# Side-chain swaps in a nanobody against a bacterial oxidoreductase domain

The target is a bacterial oxidoreductase C-terminal domain-containing protein.

Target sequence: MPWQWSDQYDLKLQMAGIKNECDRTVLRGAPSSQRFCIFHLKEDRLHCVEAINSPQEFASGKQFIAAGARIDVERLGNPAVPLNDAIA

Starting nanobody, numbered sequentially: QVQLVESGGGSVQAGGSLRLSCAASGQNFIIFIMGWFRQAPGKEREGVAALNAFGGRTYYADSVKGRFTVSLDNAKNTVYLQMNSLKPEDTALYYCAALALVEENPGSINLEEYWGQGTQVTVSA

Predicted starting complex, target first:
């Protein structure tokens, strides 16, 4: 429960979806910037997004989960690629 | 995986000082938040002091502001809690905690909480 206090450390944590039975994680963004996402996939489909200080990416991740979108993993992990272009 | 090891707890009279230390060790990890929580008998665990490891904001519970100082030695992955002007109500089991990004295997990156076993601080009147 300690991270229910995360806003106090300039760290807004948002999470959607279910991490269970996922087979891959993809990091998008630099941890040192404190703006990044961890995406959890199963069979190239997004099942969970954890976002640090990244509300627009969090919102997109929720949409991808709901749509059952197939993900291009290399594009997802490349912050120079717009997130919507990571949909296969 | 990250292990947190606390030290520095003990007994002290009111008005005294103690310094707690907590060292993080492991492979392939990055600490984002590191700090201290405490739990007194019959009470819920509460945050005491913590900091963002990248030079961001620090947090102090209102009850310890001005008396406690949290600091981090990044080279040693060690957080400290300097506790001054201790009061009997500071008596508690003090836990070190960290939020860290850990890569255990290729393609397995997780943001996880890690906790120490706790160190007892007892302040007598």
């Amino acid at each position: 429960m300690p991270w229910q206090w995360s806003d106090q450390y300039d760290l807004k944590l948002q999470m959607a979806g279910i991490k269970n039975e996922c087979d891959r994680t993809v990091l998008r963004g630099a941890p040192s910037s404190q703006r990044f996402c961890i995406f959890h996939l199963k069979e190239d489909r997004l099942h969970c997004v954890e976002a640090i200080n990244s509300p627009q990416e969090f919102a997109s991740g929720k949409q991808f989960i709901a749509a059952g979108a197939r993900i291009d993993v290399e594009r997802l992990g490349n912050p120079a690629v717009p997130l919507n272009d990571a949909i296969a | 995986q990250v292990q947190l090891v606390e030290s520095g707890g003990g007994s002290v009279q009111a008005g005294g000082s103690l310094r707690l230390s907590c060292a993080a060790s492991g492979q392939n990890f990055i600490i984002f938040i590191m700090g201290w929580f405490r739990q007194a008998p019959g009470k819920e665990r509460e945050g005491v002091a913590a900091l963002n490891a990248f030079g961001g904001r620090t947090y102090y519970a209102d009850s310890v502001k001005g008396r406690f100082t949290v600091s981090l030695d990044n080279a040693k992955n060690t957080v400290y809690l300097q506790m001054n002007s201790l009061k009997p109500e500071d008596t508690a089991l003090y836990y070190c905690a960290a939020l860290a990004l850990v890569e255990e295997n290729p393609g397995s990156i997780n943001l996880e909480e890690y906790w120490g076993q706790g160190t007892q601080v007892t302040v007598s009147a």

All structures and binding effects here are computed predictions, not experimental measurements.

## 1. I33T and L111Y

The starting nanobody is the first template. Its I33, in CDR1, rests against target Y9 and L11, and its L111, in CDR3, against target I52. Compared with the template, these swaps produce much looser predicted binding.

The variant has no reliable pose, so contacts cannot explain the loss. Both swaps put a hydroxyl group into a hydrophobic contact, which may be costly.

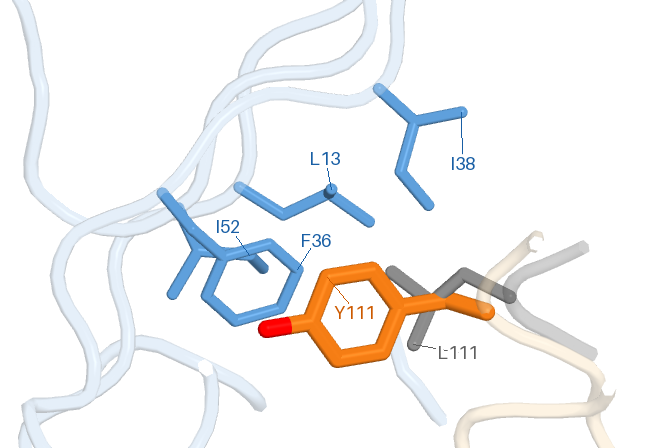
L111Y, overlaid on the template's pose near target L13, F36, I38 and I52, with the old side chain gray, the new one orange and the target blue. Throughout, dashed lines are the polar contacts of just the one model drawn; only those that persist from model to model count as bonds in the text.

## 2. Y59W and S108D

Binder Y59, in CDR2, lies against target Q8 and Y9, while S108, in CDR3, grazes target T25. The predicted effect of these swaps on binding is roughly neutral.

Both new residues keep the same partners, suggesting that a larger aromatic ring fits at 59 but adds little. The template stays.

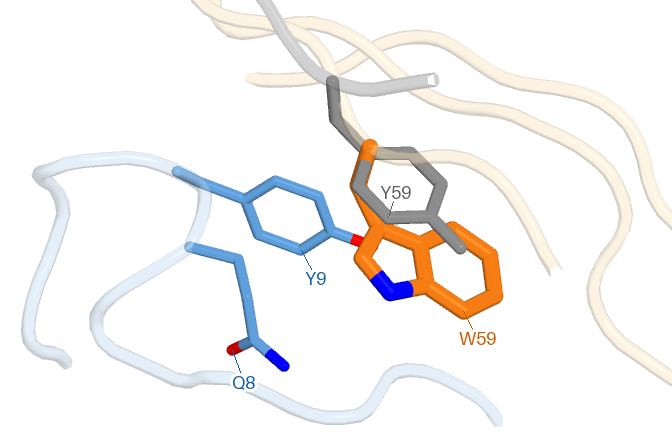
Y59W beside target Q8 and Y9.

## 3. Y59T and L111H

These swaps replace the binder's ring against target Q8 and Y9 and its leucine against target I52. Once they are in the sequence, affinity is expected to be far lower.

No dependable pose emerges. Either the lost ring or the polar histidine could be responsible, and both are dropped.

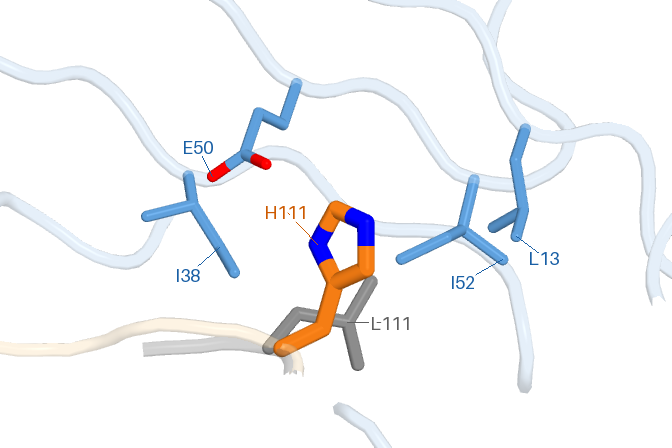
L111H with target L13, I38, E50 and I52.

## 4. F32L and L99F

Binder F32, in CDR1, contacts target P31 and F36, and L99, in CDR3, contacts target W3. Relative to the template, the pair produces much tighter predicted binding.

L32 only brushes target L11, P31 and F36, while F99 meets target W5. Binder I109 gains target I38 as L101 loses it, and binder L111 gains target F36 and I38. Relocating an aromatic ring probably lets CDR3 settle better onto this hydrophobic surface. This variant becomes the template.

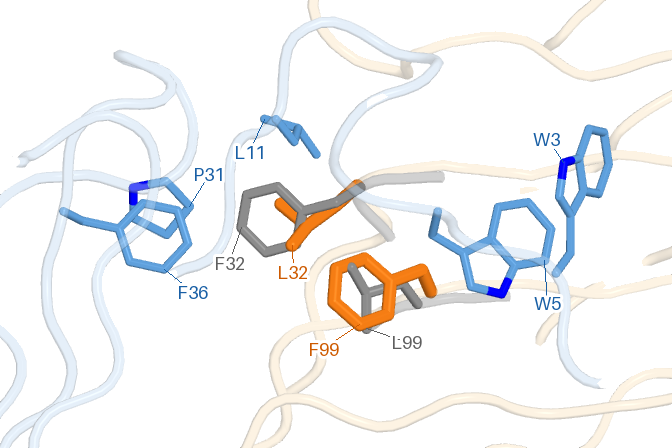
F32L and L99F among target W3, W5, L11, P31 and F36.

## 5. I33E and R57Q

Binder I33 now touches target W5, Y9 and L11, and R57, in CDR2, forms a salt bridge with target D10. The modelled effect of the two swaps on binding is negative.

E33 touches target W3 and L11, and Q57 lies against target Y9. The salt bridge disappears, as does binder N52's hydrogen bond to the target Y9 backbone. A carboxylate among hydrophobic residues plausibly adds to the cost. Neither swap is kept.

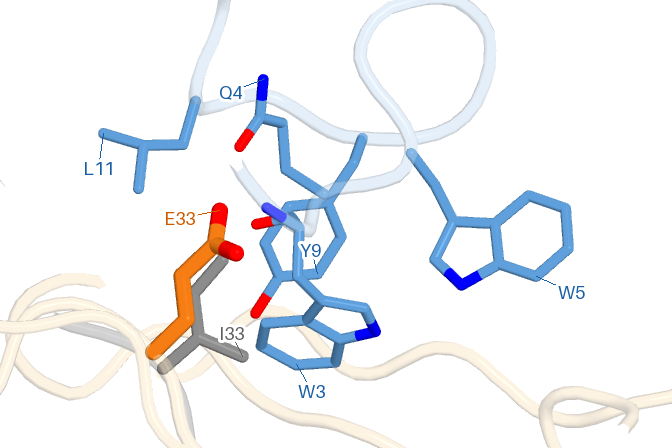
I33E near target W3, Q4, W5, Y9 and L11.

## 6. F54W and F99R

Binder F54, in CDR2, covers target S32 and Q34, and its backbone hydrogen-bonds to Q34. Binder F99 sits against target W5. With these swaps in place, predicted affinity is far lower.

W54 keeps the packing but not the bond, and R99 shifts to target W3. Binder I109 and L111 lose target I38 and F36, respectively. Arginine may upset the hydrophobic packing, though the bulkier W54 could contribute. The template stays.

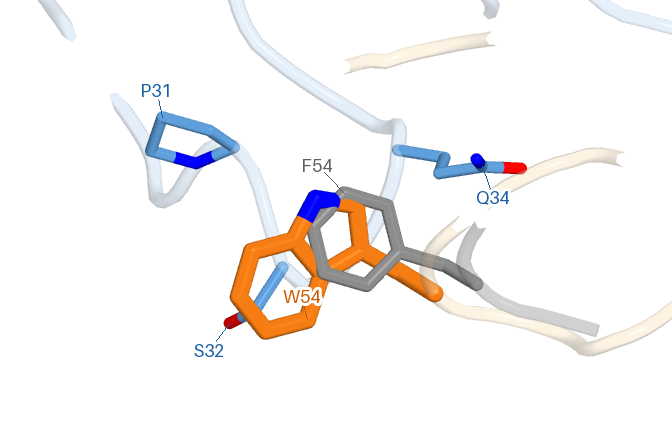
F54W beside target P31, S32 and Q34.

## 7. I33M and L111V

Binder I33 meets target W5, Y9 and L11, while L111 spans target F36, I38 and I52. Against the template, these swaps produce looser modelled binding.

M33 keeps those partners, but V111 reaches only F36, and the salt bridge to target D10 is lost. Valine is probably too short for this patch. Both swaps are discarded.

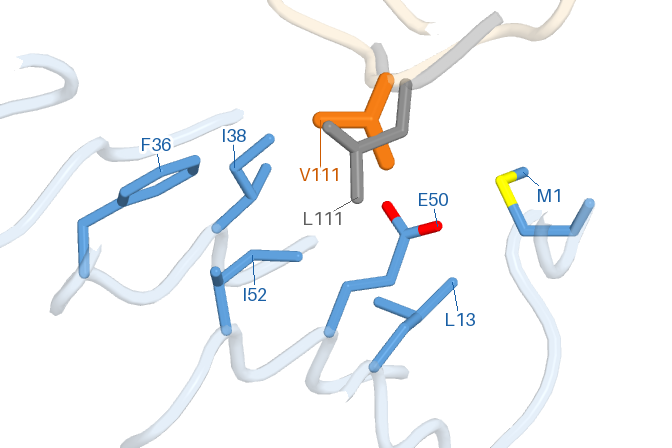
L111V with target M1, L13, F36, I38, E50 and I52.

## 8. I33V and R57K

These swaps alter the binder's contact with target W5, Y9 and L11 and its salt bridge to target D10. Their computed effect on binding is about neutral.

V33 retains only Y9, and K57 hydrogen-bonds to D10 through its backbone, with no salt bridge. That bridge therefore seems dispensable, at least when 33 stays hydrophobic and 57 positive. The template is unchanged.

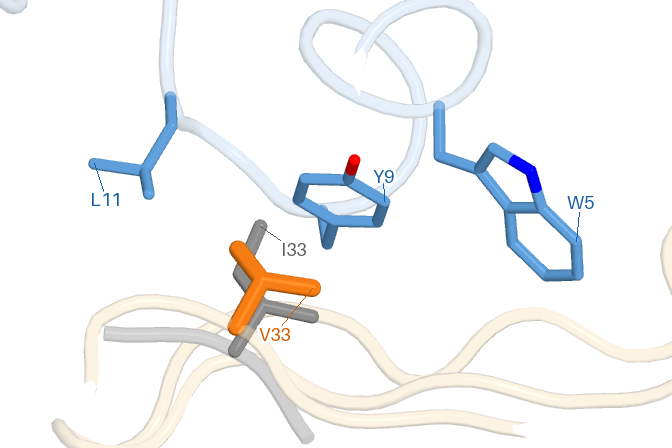
I33V near target W5, Y9 and L11.

## 9. G107D and S108R

Binder G107 and S108, in CDR3, both hydrogen-bond through their backbones to T25, on a target strand. Once both swaps are made, affinity is predicted to be higher.

Those bonds survive, and D107 adds packing and a salt bridge with target R24. R108 shows no new side-chain contact, so the charge pair is the likelier cause. This variant is the new template.

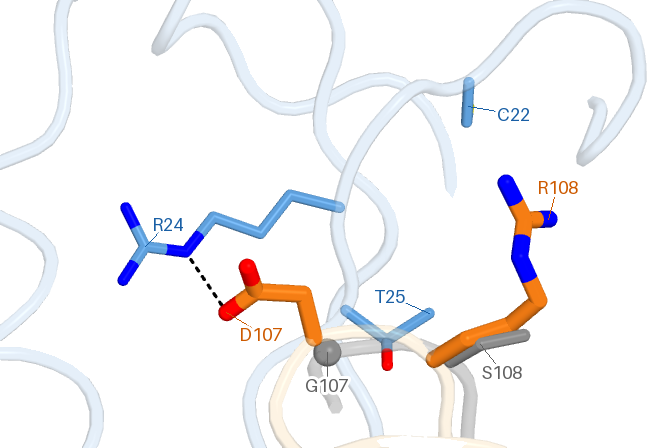
G107D and S108R alongside target C22, R24 and T25.

## 10. F99L and I109V

Binder F99 contacts target W3 in this template. Binder I109 leans on target I38 and bonds through its backbone to target T25. The swaps produce looser predicted binding than the template's.

L99 still touches W3 and V109 keeps the bond, but the I38 contact goes, and binder L111 loses target F36 and I52. Smaller side chains seem to leave the surface underfilled. Neither is adopted.

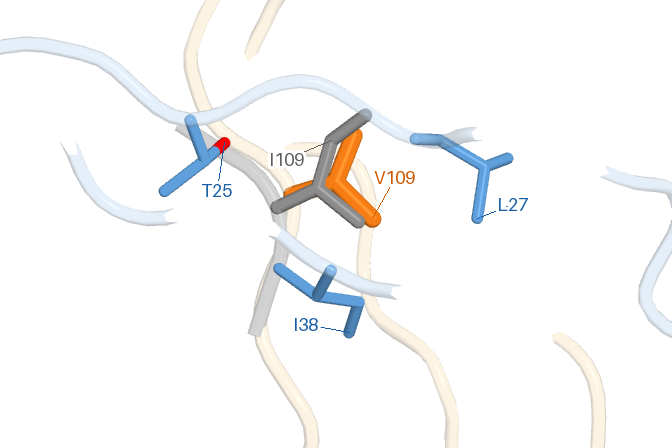
I109V with target T25, L27 and I38.

## 11. A50E and A98G

Binder A50, in CDR2, sits against target Y9, and A98, in CDR3, skims target W3. The expected effect of these swaps on binding is negative.

E50 only grazes target W3, and G98 grazes W3 and W5. Target Y9 loses its contacts with binder positions 33 and 50 and its backbone bond to binder N52. A long, charged side chain may crowd that tyrosine out of place. The template stays.

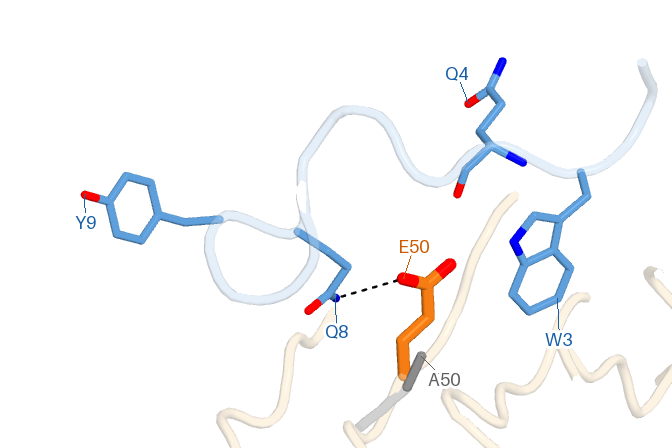
A50E near target W3, Q4, Q8 and Y9.

## 12. D107G and N110H

Binder D107 pairs with target R24, while N110, in CDR3, lightly touches target I38 and H40. With both swapped, modelled affinity is lower.

G107 keeps the backbone bonds to target T25 but loses R24, and H110 brushes only I38. This supports a role for the salt bridge, although H110 may share the cost. D107 and N110 remain.

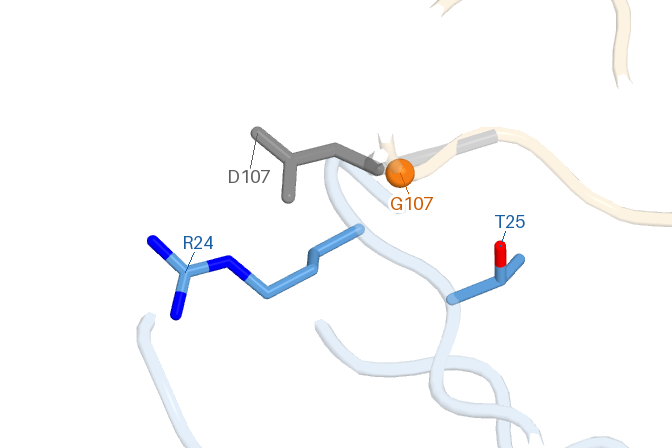
D107G beside target R24 and T25.

## 13. F54R and L111F

Binder F54 lies on target S32 and Q34, and L111 on target F36, I38, E50 and I52. Compared with the template, the swaps produce looser computed binding.

R54 hydrogen-bonds to the backbone of target S32 and S33, and F111 adds target L13 to its partners. These richer contacts do not explain the decline. Neither swap is kept.

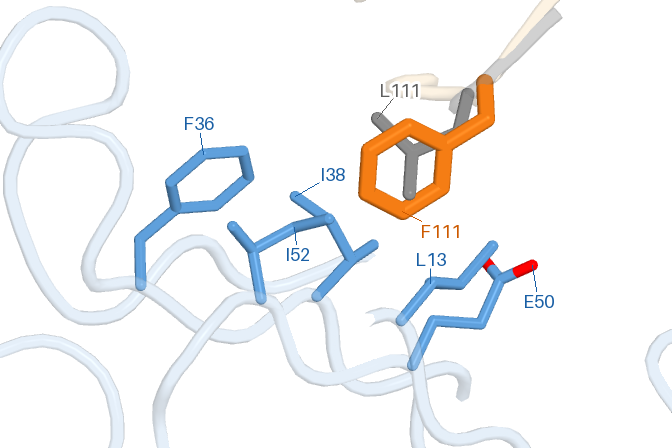
L111F among target L13, F36, I38, E50 and I52.

## 14. N52H and N110Q

Binder N52, in CDR2, hydrogen-bonds to target Q34 and the target Y9 backbone, and N110 skims target I38 and H40. The predicted effect of these swaps on binding is negative.

H52 keeps both bonds, and Q110 grazes only I38. However, binder I33 loses target L11, F54 stops packing on target Q34, and R57 loses its backbone bond to target D10. The larger ring may displace its neighbors. The template stays.

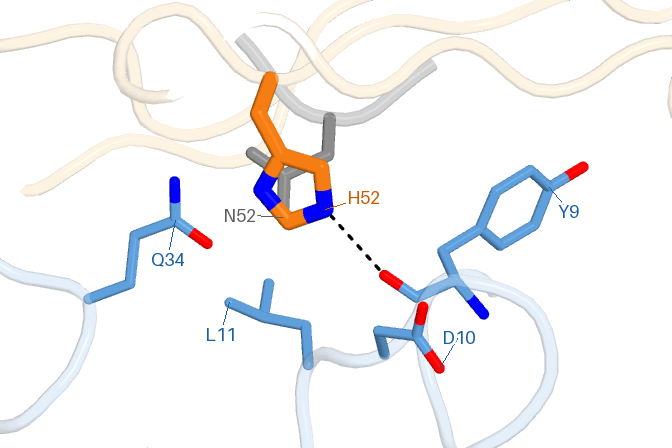
N52H with target Y9, D10, L11 and Q34.

## 15. D107E and E113N

Binder D107 engages target R24 and T25, while E113, in CDR3, touches and hydrogen-bonds to target W3. Once these swaps are in, expected affinity is essentially unchanged.

E107 preserves the salt bridge and backbone bonds, and N113 touches W3 without bonding. Either acid apparently serves at 107, and the W3 bond seems to matter little. The template is retained.

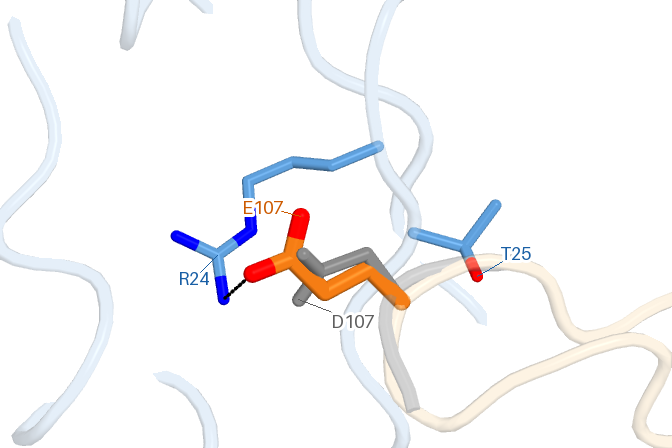
D107E beside target R24 and T25.

## 16. F54K and G55S

Binder F54 contacts target S32 and Q34, whereas neighboring G55 has no lasting partner. Relative to the template, these swaps produce tighter predicted binding.

K54 lies along target S33 and Q34, and S55 hydrogen-bonds to target D10. Binder L32 gains packing on target L11 and Q34 and a backbone bond to Q34, while R57 loses its backbone bond to D10. The L32 gains also appear in variant 13, so the serine's bond may be the difference, though no variant isolates it. Both swaps enter the template.

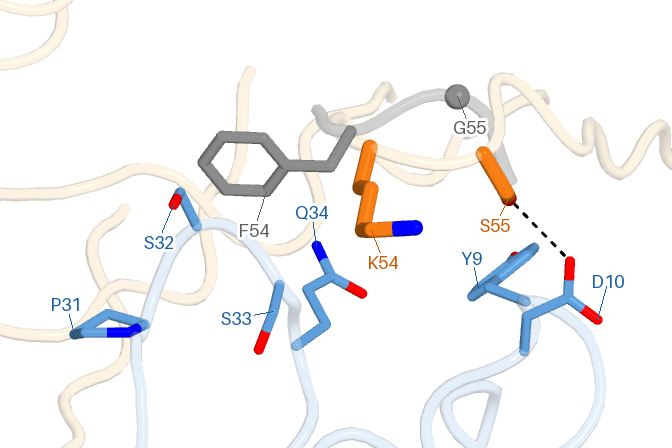
F54K and G55S near target Y9, D10, P31, S32, S33 and Q34.

## 17. L101F and E103R

In the binder's CDR3, L101 rests on target P31 and F36, and E103 makes no stable contact. The modelled effect of these swaps on binding is close to neutral.

F101 adds target L27 and I38, and R103 brushes L27. Binder I33 and A97 lose target W3, perhaps offsetting the gains. The template stays.

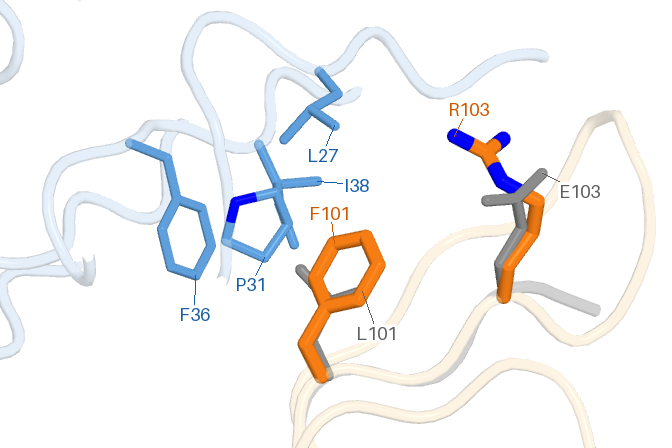
L101F and E103R with target L27, P31, F36 and I38.

## What this target wants from a binder

The best design is variant 16, carrying F32L, F54K, G55S, L99F, G107D and S108R. It is predicted to bind far more tightly than the starting nanobody.

Final sequence: QVQLVESGGGSVQAGGSLRLSCAASGQNFIILIMGWFRQAPGKEREGVAALNAKSGRTYYADSVKGRFTVSLDNAKNTVYLQMNSLKPEDTALYYCAAFALVEENPDRINLEEYWGQGTQVTVSA

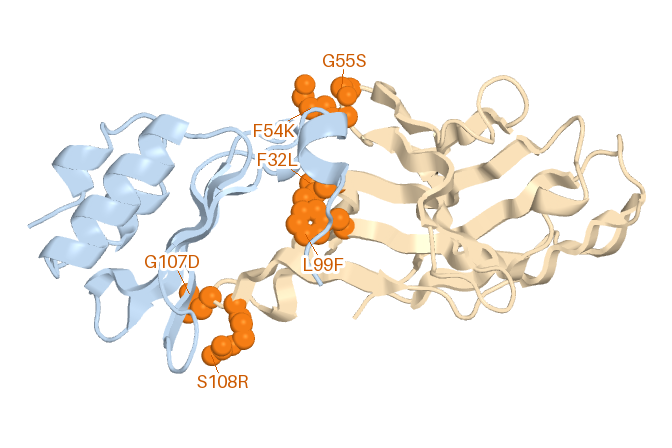
The final complex, with the target pale blue, the binder pale orange and side chains that differ from the start as orange spheres.

Because every variant combines swaps, preferences at single positions are inferences. Against target W3, W5, Y9 and L11, the predictions favor a hydrophobic binder surface: isoleucine or valine at 33, alanine at 50, an aromatic ring at 59, and phenylalanine at 99, paired with leucine at 32. Over target F36, I38 and I52, they favor binder I109 and L111.

Around these patches, the predictions favor matched polar groups. An acid at binder 107 meets target R24, while the backbone of 107 to 109 bonds to target T25. Binder N52 links target Y9 and Q34, K54 lies along Q34, and S55 and R57 engage target D10.

They argue against charges at binder positions 33, 50 and 99, shortening 109, enlarging 52, and replacing L111, since every variant altered there fares worse. Extra contacts alone do not ensure better predicted binding.